Interviewer: The target is a bacterial polymerase beta nucleotidyltransferase domain-containing protein, with this sequence: MKNLEVENIKQKIVPILKQHDVFKASIFGSFVRCEQKVDSDLDLLVEFNGDKSLFDLIDLKFDLEDTLGRSTDVLTFESLHPAIREIVLKERVIIF

The starting design is an 84-residue minibinder: MSAEEVRALRERLERIVDVLPEYFARAYNAGPSDKEEAERIAERASEVVARARENLVDDEESLRRAMSYAEELADLVLRMQRLQ

Structure prediction before any mutation:
């Protein structure tokens, strides 16, 4: 059964992700484990097309937060703590 | 640049400079293999944050310096990540 909150979030953020040249995107963390609270961060794993800086990642974070009204943590694979990389890749829900 | 454009740039940079230390801390707390290099990077990151913040004023040349410091901080985050 699909998590309706996750599906609603996906619909809202896909246009923003595409505007920021995101090549691949996934949700992970409490939202995919159905453990989210009202104040839980949305955790996104993203890959950009081309040369993007941490500035571009932060701009994406702010656009997502402004749209969702919820704190959003935007990470690349390299920014994941090595100890959790395998766990994140196994649990993630692919957006595109 | 117009006065409105300068203010918009300062506000954007302020948001960026406020959040970059969180990314740095995450990389630092991942336990880099080279502790001596990690401390050298951390010392520079601390200095760079302070200098970026000093230049967050509504003045075009100051904001260009703040931008340069923020870019250096972003690079320091990447360098710290590579020590993993």
């Amino acid at each position: 059964m699909k998590n309706l909150e996750v599906e609603n979030i996906k619909q809202k953020i896909v246009p923003i992700l595409k505007q920021h040249d995101v090549f691949k995107a996934s949700i992970f963390g409490s939202f995919v484990r159905c453990e989210q609270k009202v104040d839980s961060d949305l955790d996104l794993l993203v890959e950009f097309n081309g040369d993007k800086s941490l500035f571009d990642l932060i701009d994406l974070k702010f656009d997502l937060e402004d749209t969702l009204g919820r704190s959003t943590d935007v990470l690349t694979f390299e920014s994941l703590h090595p100890a959790i990389r395998e766990i994140v890749l196994k649990e993630r829900v692919i957006i595109f | 640049m117009s006065a409105e454009e300068v203010r918009a740039l300062r506000e954007r940079l302020e948001r960026i400079v406020d959040v970059l230390p969180e990314y740095f801390a995450r990389a630092y707390n991942a336990g880099p293999s080279d502790k001596e290099e990690a401390e050298r990077i951390a010392e520079r990151a601390s200095e760079v944050v302070a200098r970026a913040r000093e230049n967050l004023v509504d003045d075009e040349e100051s904001l260009r310096r703040a931008m340069s410091y923020a870019e250096e901080l972003a690079d320091l985050v990447l360098r710290m990540q590579r020590l993993q």

Where do they meet?

Designer: Mainly at a helical patch of the target, where hydrophobic Leu54, Phe55, Ile58 and Phe62 lie beside acidic Asp59 and Asp66. The binder's first and third helices cover it, and the first reaches a neighboring target strand at Asp73, Val74 and Leu75. Every structure here is modelled, and every verdict on binding is a prediction from those models, not a measurement.

Interviewer: How does the binder fare with p.Tyr23Phe and p.Ala30Asp, both in its first helix?

Designer: It ranks about the same. Without the hydroxyl, position 23 loses its hydrogen bond to the target's Val74 backbone but still packs against Leu54, Leu57 and Ile58, adding Lys61. Asp30 settles against target His81. The ring seems to matter more than the hydroxyl.

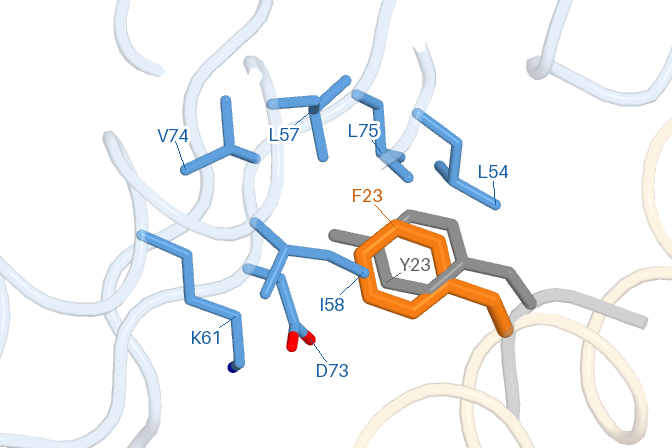
p.Tyr23Phe near target Leu54, Leu57, Ile58 and Val74, with the old side chain gray, the new orange and target residues blue. The close-ups each come from a single predicted structure, whose polar contacts are dashed; only those that persist from model to model count as bonds in the text.

Interviewer: What about p.Arg26Gln with p.Gln81Pro?

Designer: That variant underperforms in silico, with no reliable pose. Glutamine cannot keep Arg26's salt bridge to target Asp73, and proline may disturb the binder's third helix, where Gln81 only grazes the target.

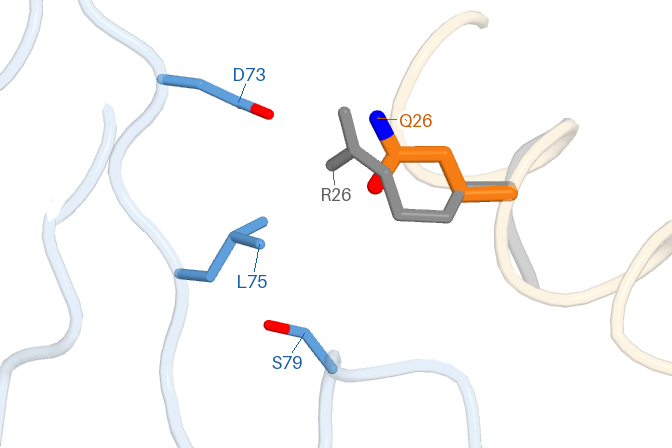
p.Arg26Gln overlaid on the earlier pose, near target Asp73 and Leu75.

Interviewer: And p.Arg15Val with p.Ala74Val?

Designer: It ranks far worse, and its placement is uncertain. Arg15 lies on target Phe62 and pairs with Asp66, a bridge valine cannot make. The binder's Ala74 sits against target Leu54 and Phe55, where a branched side chain may not fit.

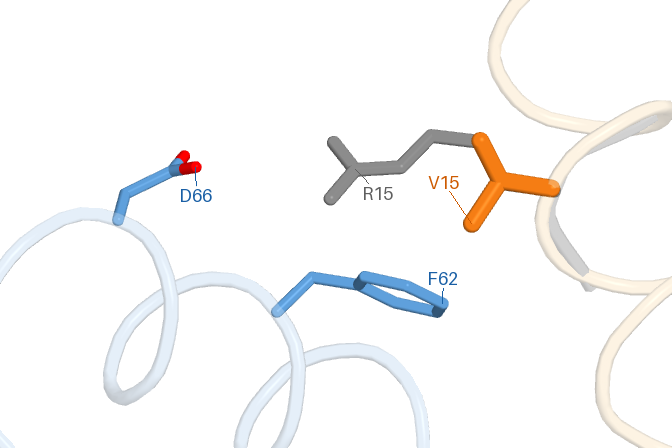
p.Arg15Val beside target Phe62 and Asp66.

Interviewer: Take p.Val77Leu and p.Gln81Ile, in the third helix.

Designer: Together they are predicted to be harmful. Val77 rests on target Leu54, and the longer leucine might crowd it, but without a dependable pose that is conjecture.

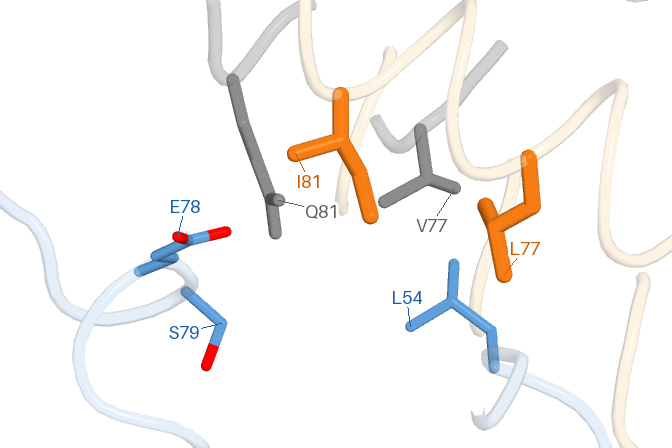
p.Val77Leu and p.Gln81Ile near target Leu54, Glu78 and Ser79.

Interviewer: What do p.Leu20Arg and p.Met67Ala do?

Designer: They are predicted to impair binding severely, leaving no trustworthy pose. Leu20 packs against target Leu54 and Ile58, and Met67 against Phe55. Probably the charge is unwelcome on that oily surface, or alanine covers too little of it.

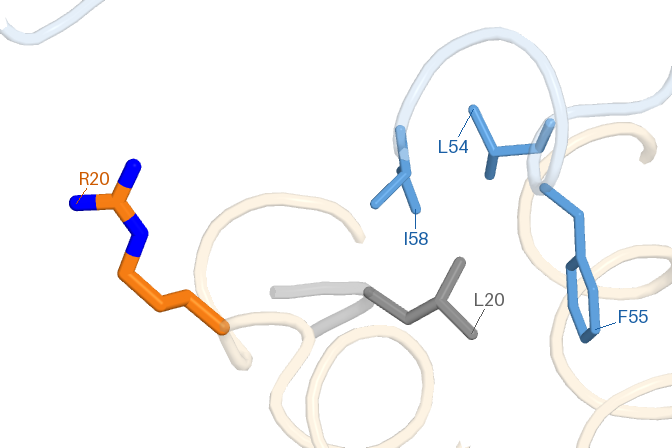
p.Leu20Arg overlaid on the earlier pose, by target Leu54, Phe55 and Ile58.

Interviewer: Suppose we have p.Leu20Glu and p.Arg26Pro.

Designer: That is a far poorer predicted binder, with no settled pose. Glutamate brings the opposite charge to the same hydrophobic spot, while proline removes the bridge to target Asp73 and may bend the first helix.

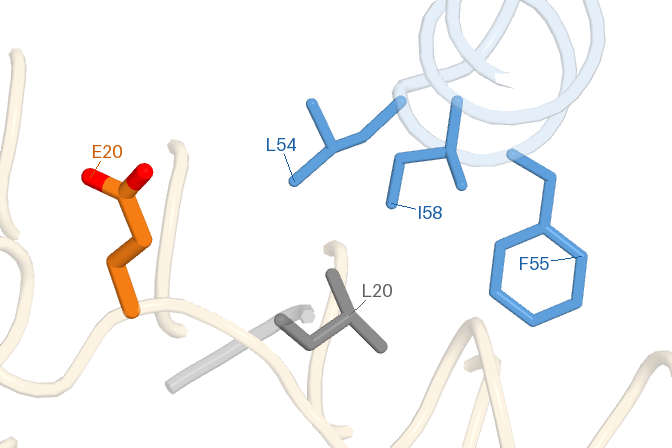
p.Leu20Glu overlaid on the earlier pose, by target Leu54, Phe55 and Ile58.

Interviewer: How about p.Tyr23Arg with p.Gln81Ile?

Designer: It underperforms badly in silico and cannot be placed reliably. Both variants carrying Ile81 suffer, so that mutation may contribute, but a flexible, charged arginine looks ill suited to replace a ring lying on target Leu54, Leu57 and Ile58.

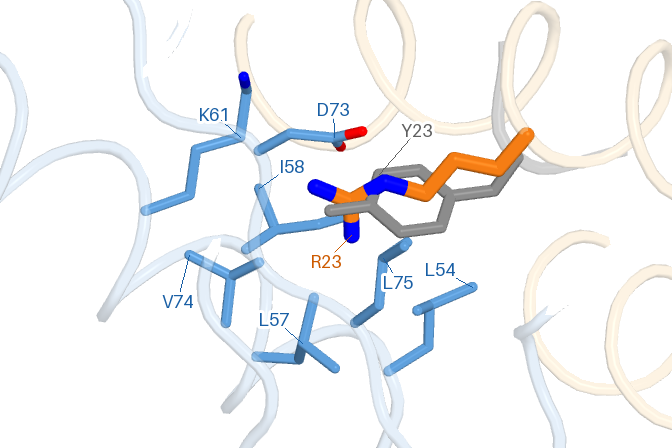
p.Tyr23Arg overlaid on the earlier pose, near target Leu54, Leu57 and Ile58.

Interviewer: And p.Val19Arg with p.Met67Trp?

Designer: The ranking hardly moves, so the working design stays. Val19 touches target Ile58, Lys61 and Phe62; arginine keeps Phe62 and bridges to Asp66, while Trp67 still covers Phe55. The binder shifts, with Arg12 and Arg15 gaining bridges to target Asp56 and Asp63. Leu20 trades target Leu54 and Ile58 for Phe62, and Tyr23 leaves Leu54. New charge pairs apparently offset lost packing.

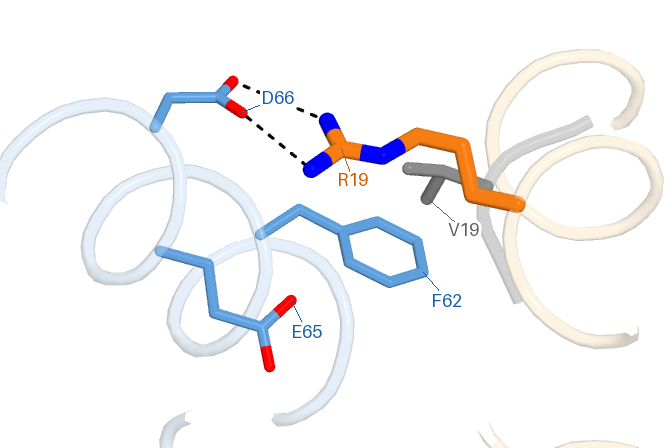
p.Val19Arg near target Phe62, Glu65 and Asp66, with the old binder overlaid on the new pose.

Interviewer: What of p.Val19Ala and p.Ala70Ile?

Designer: The pair ranks worse, with an uncertain pose. Alanine would cover less of target Ile58 and Phe62 than Val19 does, and isoleucine may be too bulky where Ala70 meets target Phe55.

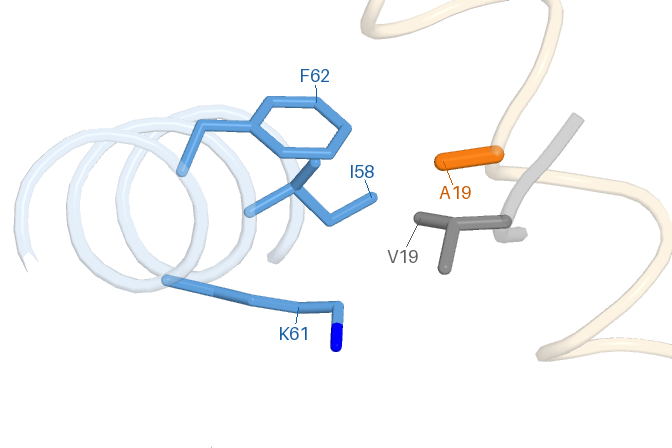
p.Val19Ala beside target Ile58, Lys61 and Phe62.

Interviewer: Consider p.Arg12Trp and p.Ile16Glu.

Designer: They are predicted to be very harmful, and no clear pose emerges. Tryptophan gives up Arg12's salt bridge to target Asp59. Glutamate puts a likely unwelcome negative charge near that aspartate, where Ile16 packs against target Phe55 and Ile58.

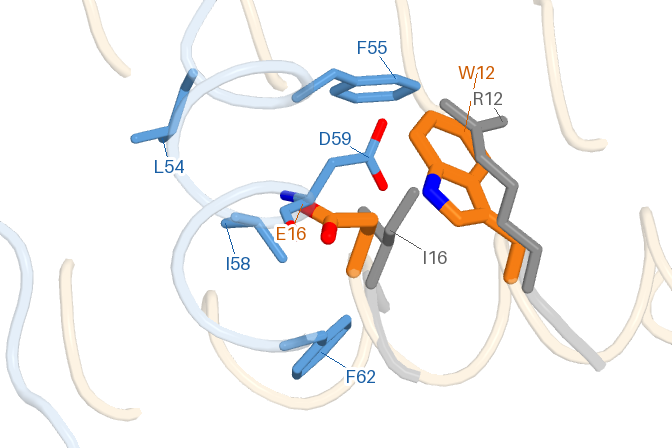
p.Arg12Trp and p.Ile16Glu overlaid on the earlier pose, near target Phe55, Ile58 and Asp59.

Interviewer: And p.Arg12Met with p.Ile16Val?

Designer: That is a poorer predicted binder, again without a reliable pose. Valine only trims the side chain facing target Phe55 and Ile58, so I suspect the lost charge opposite Asp59, though neither mutation is isolated.

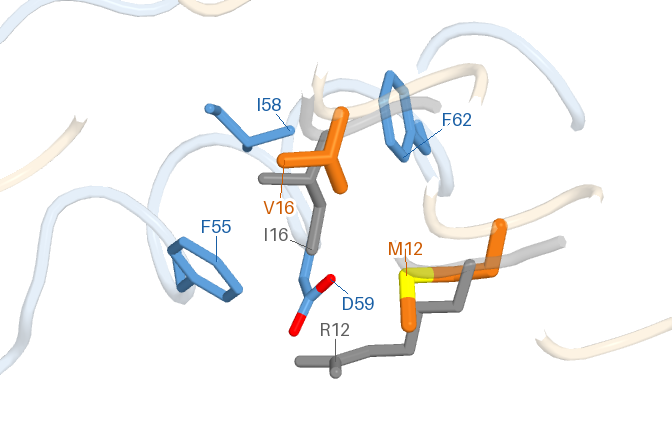
p.Ile16Val and p.Arg12Met near target Phe55, Ile58, Asp59 and Phe62.

Interviewer: How do p.Leu20Val and p.Glu71Arg fare?

Designer: They underperform in silico, leaving the pose in doubt. Valine is hydrophobic but may not reach target Leu54 and Ile58 as leucine does. The other mutation reverses a charge lying against target Phe55.

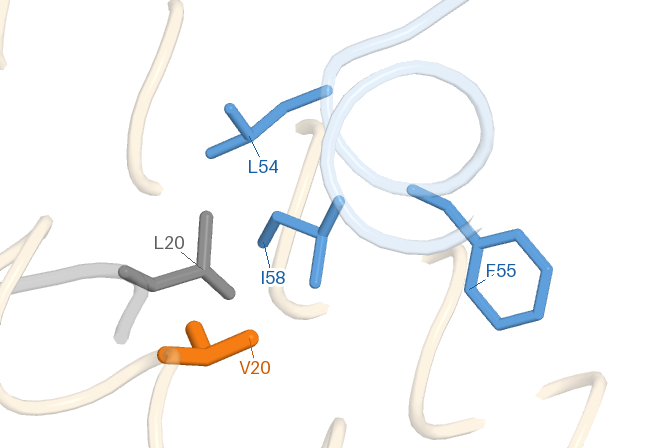
p.Leu20Val facing target Leu54, Phe55 and Ile58.

Interviewer: What about p.Arg15Gln and p.Leu20Asp?

Designer: The variant ranks far worse and has no dependable placement. It removes the charge pairing with target Asp66 and sets a short acid, presumably costly to bury, against Leu54 and Ile58.

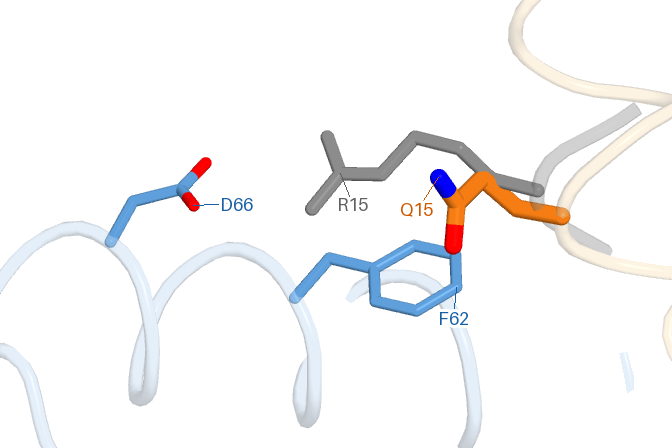
p.Arg15Gln overlaid on the earlier pose, by target Phe62 and Asp66.

Interviewer: And p.Arg26Tyr with p.Glu71Arg?

Designer: These are predicted to be harmless, but no improvement, so neither is kept. Tyr26 loses the hold on target Asp73 and Leu75, while Arg71 stays on Phe55 and bridges to Asp56. Binder Ile16 gains target Asp59, Val19 loses Lys61, and Tyr23 loses Leu57 and its hydrogen bond. One bridge may compensate for the other, and Arg71's tolerance here points to Val20 as the earlier problem.

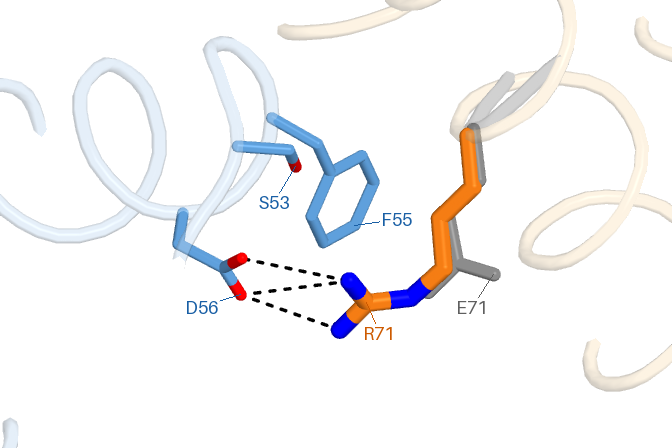
p.Glu71Arg near target Phe55 and Asp56, with the old binder overlaid on the new pose.

Interviewer: What follows from p.Ser33Glu and p.Met67Lys?

Designer: A far poorer predicted binder, with no convincing pose. Ser33 sits in a loop without lasting target contact, so suspicion falls on lysine's charge beside target Phe55, where methionine and tryptophan both fit.

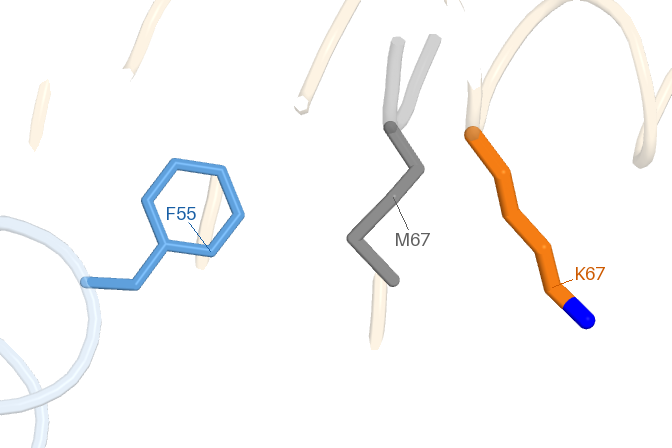
p.Met67Lys overlaid on the earlier pose, beside target Phe55.

Interviewer: How about p.Ile16Thr and p.Ser68Ala?

Designer: This variant outperforms in silico and becomes the working design. Threonine, branched like isoleucine, keeps the packing on target Phe55 and Ile58, and binder Asn29 gains a backbone hydrogen bond to target His81. Position 68 makes no lasting target contact, though alanine may steady the third helix. Neither mutation can be credited alone.

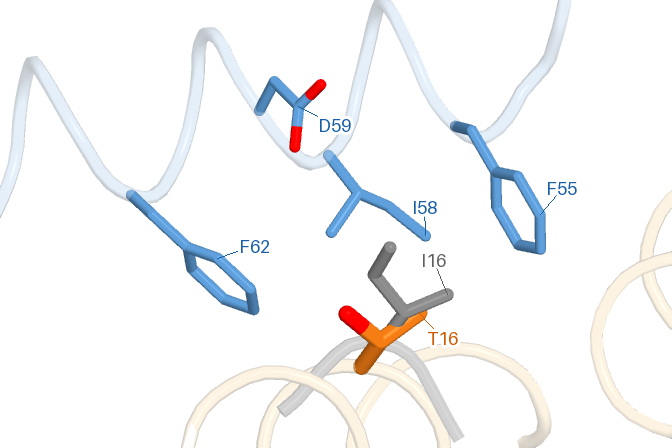
p.Ile16Thr among target Phe55, Ile58, Asp59 and Phe62.

Interviewer: On that background, p.Asn29Gln and p.Glu71Ile?

Designer: They rank about level with it and are dropped. Gln29 merely brushes target His81, losing the hydrogen bond, and Ile71 lies on Phe55 as glutamate does. Position 71 seems permissive.

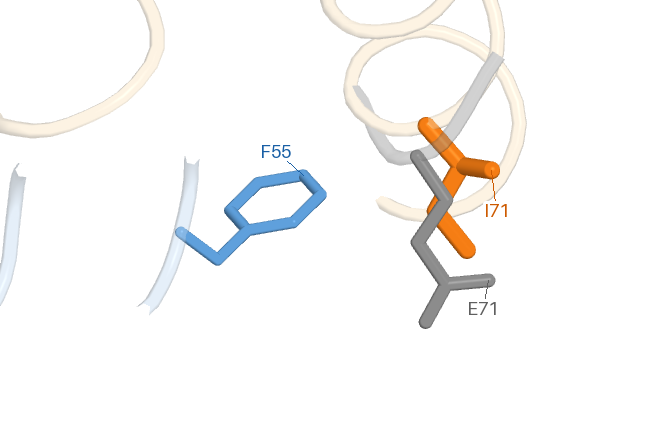
p.Glu71Ile beside target Phe55.

Interviewer: And p.Pro21Ala with p.Glu43Ala?

Designer: They are predicted to improve binding greatly, and both join the working design. Neither position holds a target contact, before or after. Binder Leu20 gains target Phe55, while Arg26 leaves Leu75 and the hydrogen bonds from Tyr23 and Asn29 disappear. Those contacts hardly explain the gain. Removing a proline may regularize the first helix, though Ala43 in the second could contribute.

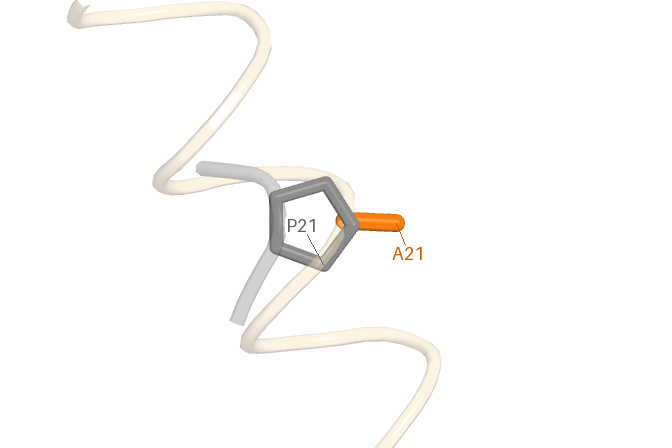
p.Pro21Ala, with no target residue close enough to draw.

Interviewer: What about p.Tyr23Leu and p.Ala74Tyr?

Designer: That ranks far worse than the working design, with no reliable pose. Leucine removes the ring lying on target Leu54 and Ile58, and tyrosine probably overfills the space between the binder's Ala74 and target Phe55.

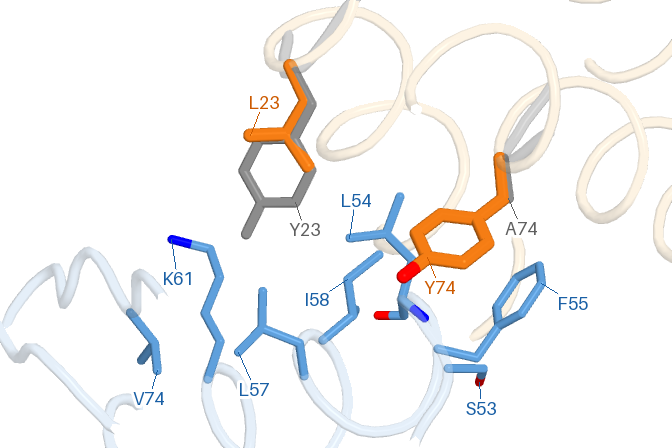
p.Ala74Tyr and p.Tyr23Leu overlaid on the earlier pose, near target Leu54, Phe55 and Ile58.

Interviewer: Which design is best overall?

Designer: The one carrying p.Ile16Thr, p.Pro21Ala, p.Glu43Ala and p.Ser68Ala. It ranks far better than the start, and its predicted interface is confident: MSAEEVRALRERLERTVDVLAEYFARAYNAGPSDKEEAERIAARASEVVARARENLVDDEESLRRAMAYAEELADLVLRMQRLQ

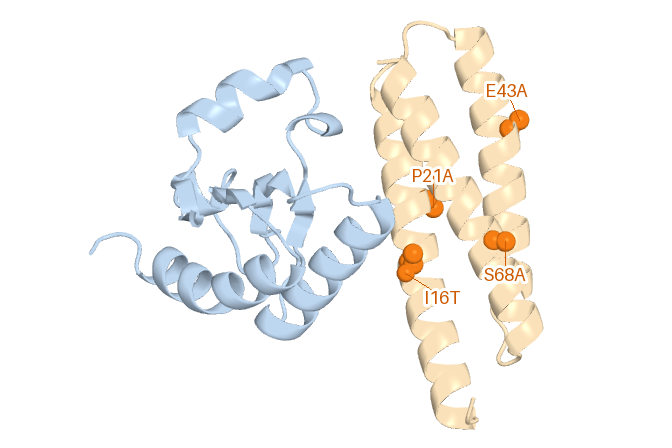
The final complex, target pale blue and binder pale orange, with side chains that differ from the start as orange spheres.

Interviewer: So what does this target want?

Designer: The predictions favor close hydrophobic packing on its Leu54, Phe55, Ile58 and Phe62. On the binder, that means leucine at 20, an aromatic ring at 23, threonine or isoleucine at 16, valine at 19 and 77, and small alanines at 70 and 74. Around that core, Arg12 pairs with target Asp59, Arg15 with Glu65 and Asp66, and the more replaceable Arg26 with Asp73.

The predictions also favor helix-friendly residues away from the interface. They argue against helical prolines, charges at 16, 20, 23 or 67, bulk at 70 or 74, and losing Arg12 or Arg15. Since the mutations come in pairs, each single-position preference remains an inference.